Changes to a minibinder against a Planctomycetota peptidase C-terminal domain protein

The target is a peptidase C-terminal archaeal/bacterial domain-containing protein from Planctomycetota; the sequence used may be one domain of it.

Target sequence: MRDMKTIGAVAFALMLAGTAQAGAFSEAESNNTLGTANSLGLFDVPGGSVIIDGAIGDNDVDWFEFTLADEASLSVFAAFSSGGSGDGVMQLVASGGDVIGFDDDSGIGLMPALQVESLSAGTYYIGLSGFGDVDSSSVDSDDLADGIGHTESFNYKLSVGFTIVPAPGATALLGLGGLVATRRRR

The starting binder has 67 residues: QIKLRLLDSDLLEKDEDKGYTDPVFFYQDDDFNLVVFVERFDKDGKATVQKVWVNGKKVYDKNRPVQ

Computed backbone of the complex, before any changes:
Amino acid sequence: MRDMKTIGAVAFALMLAGTAQAGAFSEAESNNTLGTANSLGLFDVPGGSVIIDGAIGDNDVDWFEFTLADEASLSVFAAFSSGGSGDGVMQLVASGGDVIGFDDDSGIGLMPALQVESLSAGTYYIGLSGFGDVDSSSVDSDDLADGIGHTESFNYKLSVGFTIVPAPGATALLGLGGLVATRRRR
Amino acid sequence: QIKLRLLDSDLLEKDEDKGYTDPVFFYQDDDFNLVVFVERFDKDGKATVQKVWVNGKKVYDKNRPVQ
């Protein structure tokens, strides 16, 4: 296999961000901070998923940024792929830097999964790190995962899924004017 | 009828001595739910669903009751 890490990841991410219904994404290091997060782009379609292939090394954390165009439900699922035993932790962070979600092991084995029924439009971050970096007490502070404090090493698939939550009147509009204009995008 | 679109898959575990393979499958349905299956294929190729998550919440576990 040829090593196409930096160039391939950037080009691949840009193409996928434009069609965020379903897609593959490869992480690009370094993404250890919110400011260096890999961008998944704008989620402005009725729903979709991005599946990220990535790796956690010693004292590593992977941050991903995405933007919701409208109120949406969010589902995030990390699965161990290969390497060590796969013991991850996950944070969901709002654009102001506040931790608004955390999970340790609700997924497969010791890997995390998160579900949020409603997030307002805006920019958010998902962080995936190794067990030992942060814990559930970090959700009420701006203690962000920084990779320090863990020695986990593993490859993973991380899925980020969303569905636009209709406003109370939006279903009526879709029923009456669901003909088209609000659903067509160029 | 529930239609699932396969997004990706991976191999979680293989045990050659016991003769099984456990893949994970990532699906999306027509309502954009993320549905994740863990299955086990035995040495005869018979598949048994082990666990299922819908939108990050576990909804089925063959070996443990789901809350």
């Amino acid at each position: 296999m040829r090593d196409m890490k930096t160039i391939g990841a950037v080009a691949f991410a840009l193409m996928l961000a434009g069609t965020a219904q379903a897609g593959a994404f490869s992480e690009a290091e370094s993404n250890n901070t919110l400011g260096t997060a890999n961008s998944l782009g704008l989620f402005d379609v009725p729903g979709g998923s991005v599946i990220i292939d990535g790796a956690i090394g010693d004292n590593d954390v992977d941050w991903f940024e995405f933007t919701l165009a409208d109120e949406a439900s969010l589902s995030v699922f990390a699965a161990f792929s290969s390497g060590g035993s796969g013991d991850g932790v996950m944070q969901l962070v709002a654009s102001g830097g506040d931790v608004i979600g955390f999970d340790d092991d609700s997924g497969i084995g010791l890997m995390p999964a998160l579900q949020v029924e409603s997030l307002s439009a805006g920019t958010y971050y998902i962080g995936l790190s190794g067990f030992g970096d942060v814990d559930s007490s970090s959700v009420d502070s701006d203690d962000l995962a920084d990779g320090i404090g863990h020695t986990e090493s593993f490859n993973y698939k991380l899925s980020v899924g969303f569905t636009i939550v209709p406003a109370p009147g939006a279903t009526a509009l879709l029923g009456l004017g669901g003909l088209v204009a609000t659903r067509r995008r160029r | 009828q529930i239609k699932l679109r396969l997004l990706d898959s991976d191999l979680l575990e293989k045990d050659e001595d016991k003769g099984y393979t456990d893949p994970v499958f990532f699906y999306q349905d027509d309502d954009f739910n993320l549905v994740v299956f863990v299955e086990r294929f035995d040495k005869d190729g018979k598949a048994t669903v082990q666990k299922v998550w819908v939108n990050g919440k576990k909804v089925y576990d063959k070996n443990r009751p789901v809350q």

The site is a stretch of β-strands and neighboring loops. The target offers hydrophobic side chains at I51, F77 and I108, several serines, and a positive charge at K157, and the binder meets them mainly with its own strands. Nothing here is assayed: all structures and effects on binding are model predictions.

Candidate 1. From what the model says, R5E, V24I and F32G together likely diminish binding. In the starting binder, R5 grazes target Q21 and A22, V24 rests on target I108, and F32 covers target P46 and G47. Glycine removes that aromatic cover, a plausible cost, but the candidate has no reliable pose and the changes cannot be separated.

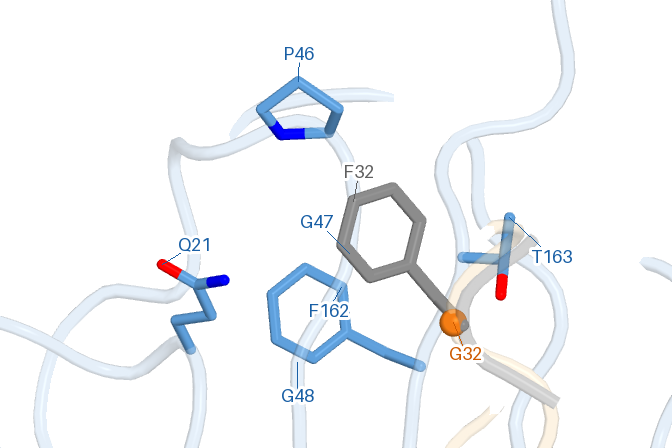
F32G near target P46, G47 and T163, with the old side chain in gray, the new in orange and target residues in blue. Only one of the repeated predictions is pictured each time, with dashes for its possible hydrogen bonds; a bond that most other predictions lack is treated as absent in the text.

Candidate 2. The modeled complex suggests that D10E with W53V, versus the running best, loosens binding. Binder D10 hydrogen-bonds to target S81 and lies against K157. Binder W53 packs against target F77, G107 and I108 and hydrogen-bonds to the S106 backbone. Glutamate may overreach and valine cannot span the tryptophan's patch, though the new contacts are uncertain.

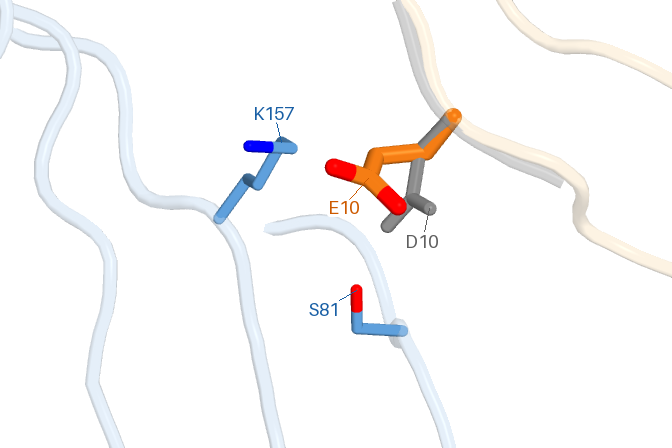
D10E beside target S81 and K157.

Candidate 3. Introduced into the running best, Q28R, D31H and K57N produce a predicted loss in binding. Binder Q28 hydrogen-bonds to target S49, D31 brushes target T163, and K57 leans on target Q115. The model cannot place the candidate confidently, and the contacts single out no cause.

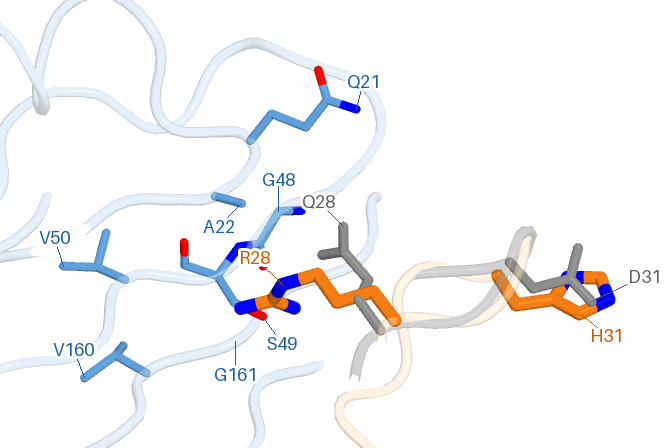
Q28R and D31H near target G48, S49 and G161.

Candidate 4. Computationally, the binder carrying Q28S and W53F binds unfavorably compared with the running best. No dependable pose emerges. Phenylalanine keeps an aromatic ring for target F77 and I108, but it is smaller than tryptophan and has no NH to offer the target S106 backbone. That may matter, although Q28S could also contribute.

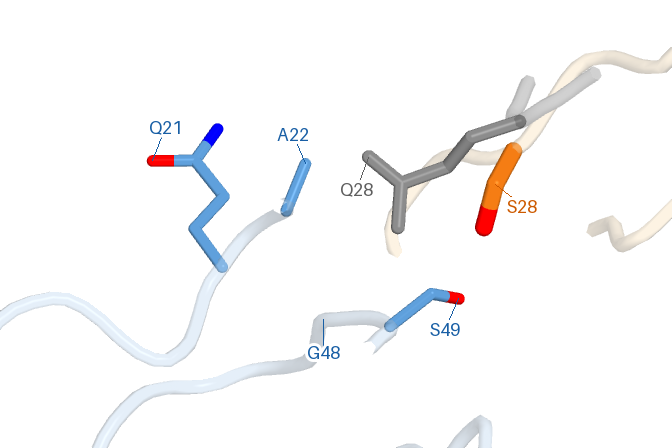
Q28S near target G48 and S49.

Candidate 5. From what the model says, W53M likely diminishes binding. The pose is again unresolved, but this time the change stands alone. Methionine is hydrophobic yet flexible and cannot donate a side-chain hydrogen bond, so the target patch around F77 and I108 appears to favor tryptophan's broad, rigid ring and its NH.

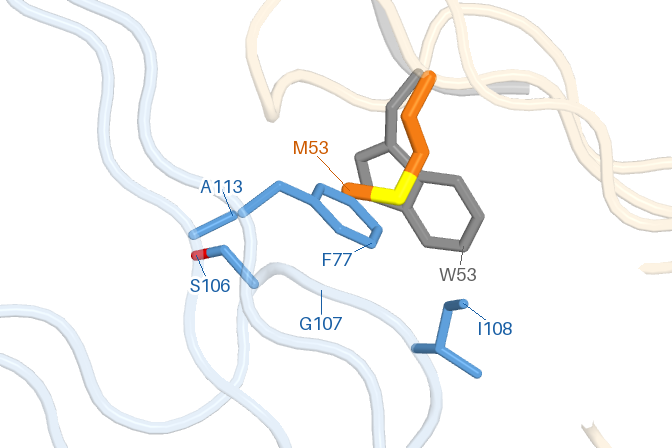
W53M among target F77, S106, G107 and I108.

Candidate 6. The modeled complex suggests that L12K, V36T and G56S leave binding about unchanged. The binder adopts a different pose. Its K12 gives up the leucine's contact with target I108, while T36 keeps the valine's packing on target F77. Binder S56, replacing a glycine that only skims the surface, hydrogen-bonds to the target L74 backbone and packs against Q115. Gains and losses may cancel, and the starting design remains the running best.

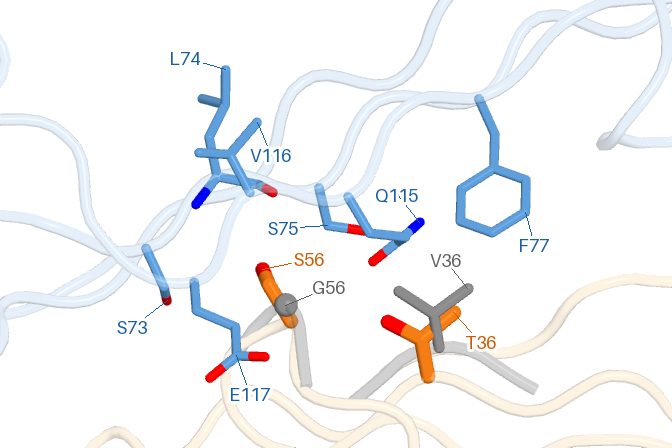
G56S and V36T near target L74, F77 and Q115.

Candidate 7. Introduced into the running best, L7A and D10N produce a predicted loss in binding. Alanine shortens the binder side chain that reaches target A22 and I51, and asparagine removes a negative charge beside target K157. Either could be responsible, and there is no trustworthy pose to decide between them.

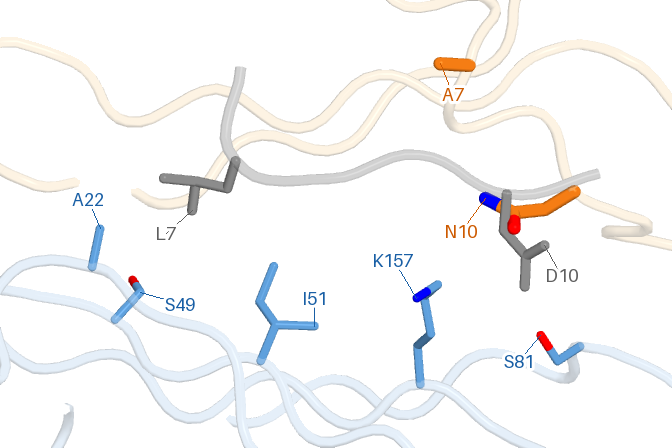
D10N and L7A near target I51, S81 and K157.

Candidate 8. Computationally, the binder carrying P23Y binds favorably compared with the running best. Neither residue holds a steady target contact, so the effect seems indirect. Proline lacks a backbone NH, and replacing it may regularize the binder's second strand. The pose shifts, binder L11 now packs against target G83, and binder N55 hydrogen-bonds to target S75. P23Y is carried forward.

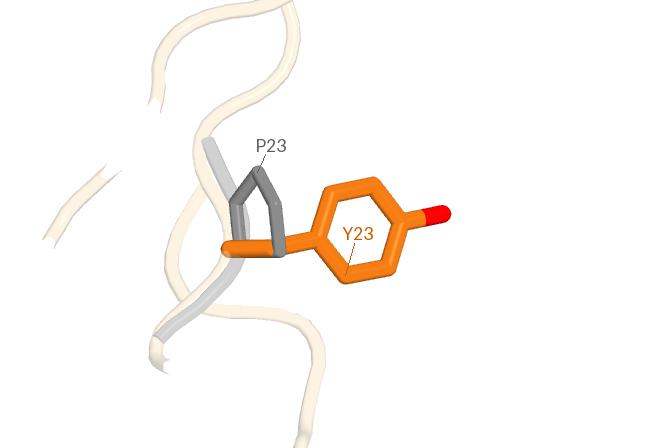
P23Y, with no target residue close enough to be drawn.

Candidate 9. From what the model says, L12N likely diminishes binding greatly. Binder L12 now lies against both F80 and I108 of the target, and a small polar amide probably suits that hydrophobic pair poorly; the pose becomes uncertain. The lysine in candidate 6 is tolerated, but with other changes and in another pose, so the preference may depend on how the binder sits.

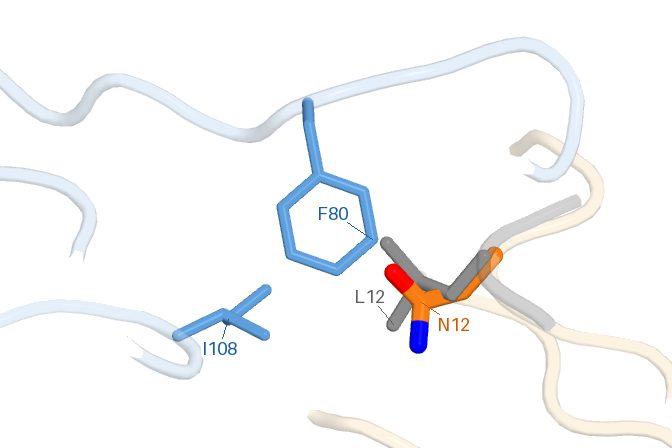
L12N beside target F80 and I108.

Candidate 10. The modeled complex suggests that R5E with F32G, versus the running best, loosens binding sharply. Here binder R5 packs against target A20 and hydrogen-bonds to the Q21 backbone, while binder F32 covers target P46, G47 and T163. Glutamate cannot stand in as a donor, and glycine leaves nothing to pack. As in candidate 1, the pose is unreliable and the two effects remain entangled.

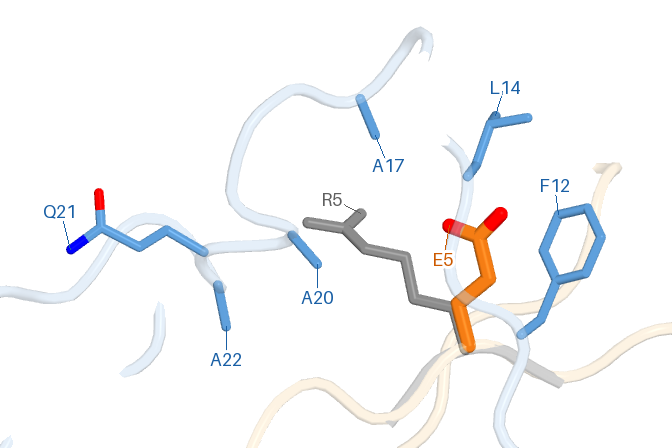
R5E near target A20, Q21 and A22.

Candidate 11. Introduced into the running best, L4T, L12F and D31Y produce a large predicted loss in binding. Binder L4 rests on target I7, L12 on target F80 and I108, and D31 only grazes target T163. Threonine offers less hydrophobic surface and the new rings may crowd the interface, but without a settled pose these are guesses.

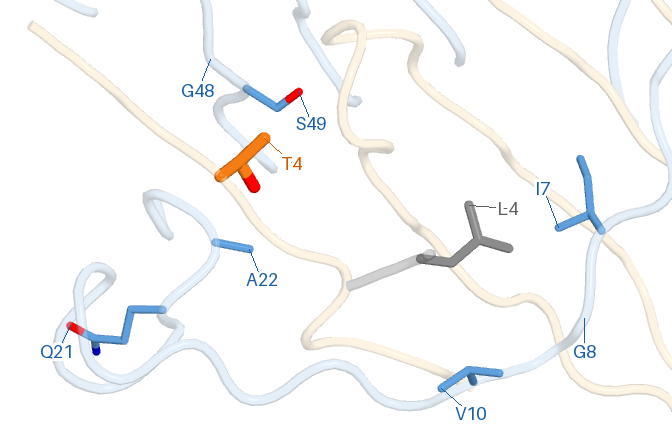
L4T near target I7, G8 and V10.

Candidate 12. Computationally, the binder carrying L11N and W53L binds very unfavorably compared with the running best. Binder L11 packs against target G83 and pairs its backbone with S82 and G83; asparagine could disturb this by favoring strands less. Leucine at binder position 53 lacks the ring and NH, consistent with W53M. The model finds no convincing placement.

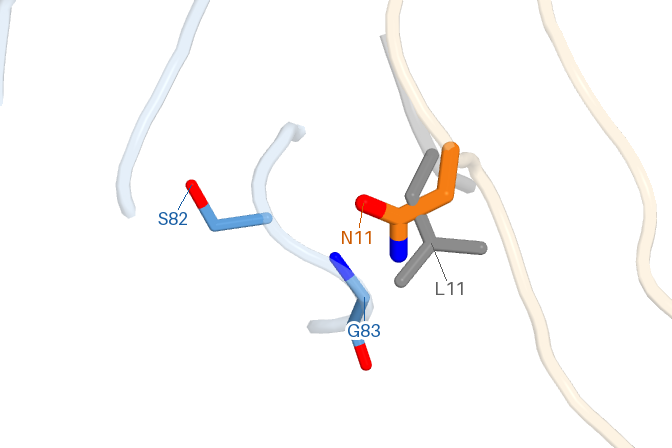
L11N beside target S82 and G83.

Candidate 13. From what the model says, K3R and Q28D together likely enhance binding. Binder position 3 has no steady target contact before or after, and D28 loses the glutamine's hydrogen bond to target S49 as the pose shifts. The contacts do not explain the gain, but they suggest that this bond is dispensable. Both changes are carried forward.

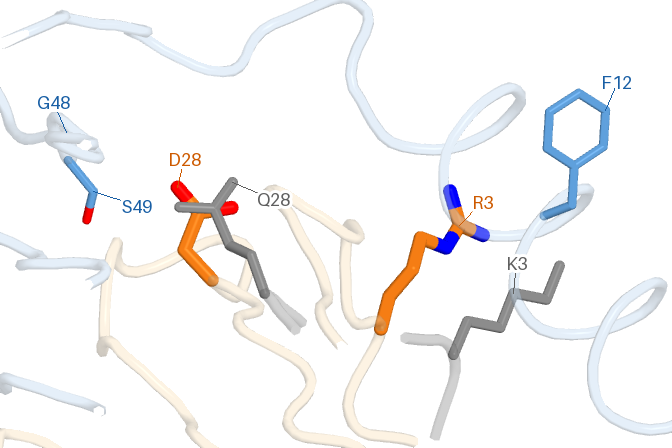
Q28D and K3R near target F12, G48 and S49.

Candidate 14. The modeled complex suggests that R5Q, T21W and W53V, versus the running best, loosen binding substantially. Binder R5 and T21 have no lasting target contact at this stage, whereas W53 still holds target F77, G107, I108 and the S106 backbone. Losing the tryptophan is the likeliest cause, though it is not isolated and the pose is undetermined.

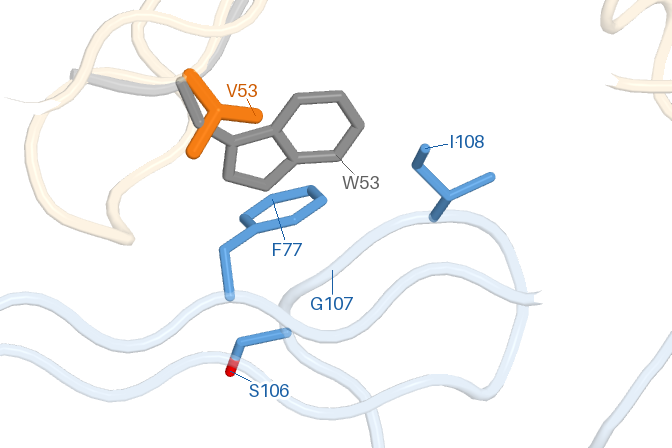
W53V among target F77, S106, G107 and I108.

Candidate 15. Introduced into the running best, D30E, F32Y and G56A produce a large predicted gain in binding. Binder Y32 keeps the ring on target P46 and G47, extends to G48, and hydrogen-bonds through its backbone to target T163. Binder A56 packs against target S75, A113 and L114, which glycine only brushes. Binder position 30 stays without steady contact, and a hydrogen bond from binder N55 to target S75 is lost as the pose shifts. Closer packing at positions 32 and 56 plausibly helps, though no single change can take the credit. All three are carried forward.

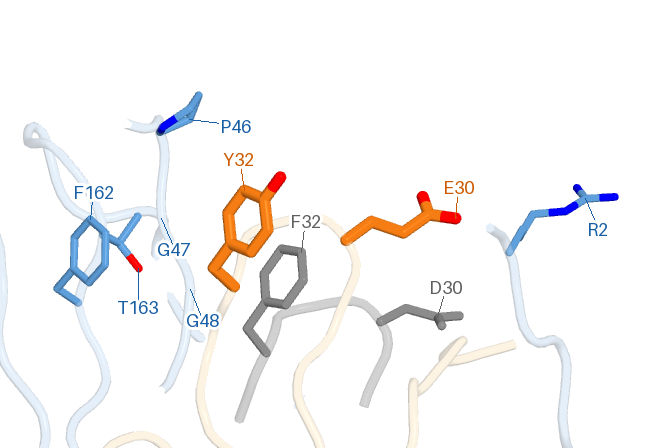
F32Y and D30E near target P46, G47, G48 and T163.

Candidate 16. Computationally, the binder carrying D8N, L11R and N33E binds very unfavorably compared with the running best. Binder D8 forms a salt bridge with target K157, which neutral asparagine cannot keep, although it would ease the repulsion from target D53. Binder L11 lies against target G83 and N33 against target L173, and both become charged. The pose is too uncertain to apportion the loss.

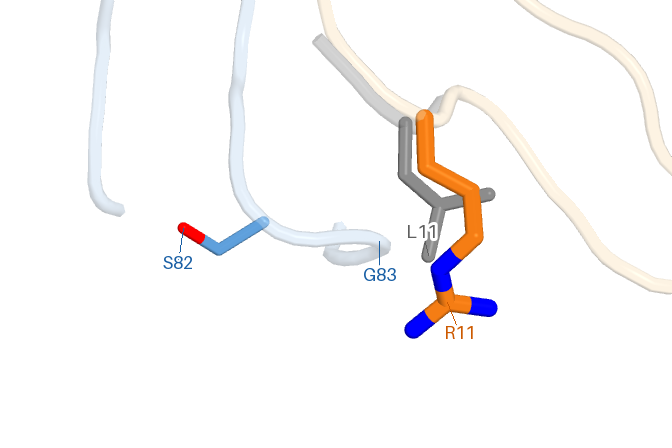
L11R beside target S82 and G83.

Candidate 17. From what the model says, Q1L likely diminishes binding greatly. Neither terminal residue touches the target steadily, yet the pose shifts. Binder F26 leaves target F77, Y32 leaves target G48, and the N55 backbone loses its hydrogen bond to target S75. These losses may account for the result, but why this change causes them is unclear.

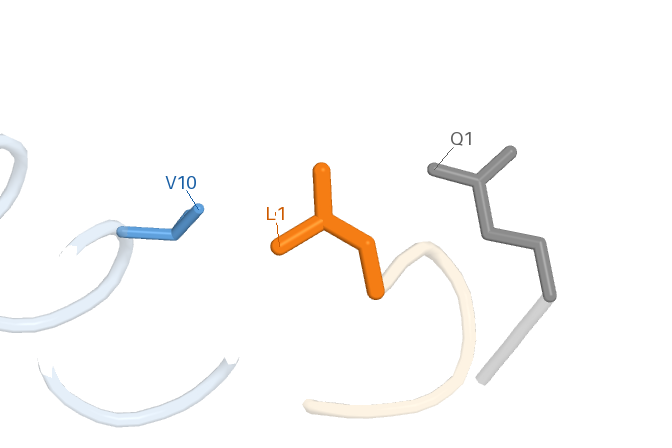
Q1L near target V10.

The overall best is candidate 15, which carries K3R, P23Y, Q28D, D30E, F32Y and G56A. Its modeled interface is confident, and it is predicted to bind far better than the start.

Final sequence: QIRLRLLDSDLLEKDEDKGYTDYVFFYDDEDYNLVVFVERFDKDGKATVQKVWVNAKKVYDKNRPVQ

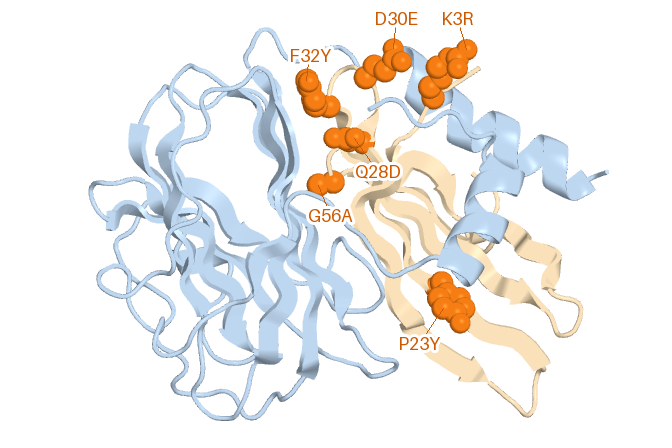
The final complex, with the target in pale blue, the binder in pale orange and side chains that differ from the start as orange spheres.

The predictions favor a binder that covers the target's hydrophobic strand face and adds polar contacts around its edges. The clearest preferences are tryptophan at binder position 53, against target F77, G107 and I108, and leucine at 12, against target F80 and I108. Binder L7, V24, F26, V36 and V38 complete the nonpolar cover of target I51, F77 and I108.

With support only from combined changes, the predictions also favor aspartates at binder positions 8 and 10 near target K157, leucine at 11 along target G83, an aromatic ring at 32 over target P46 to G48, and a small side chain such as alanine at 56 by target S75, A113 and L114.

They argue against shrinking binder W53, putting asparagine at 12, or keeping proline at 23, and more tentatively against stripping the ring from 32. Positions without steady target contact are not automatically free to change, since changes at binder positions 1 and 23 each shift the modeled pose and alter predicted binding.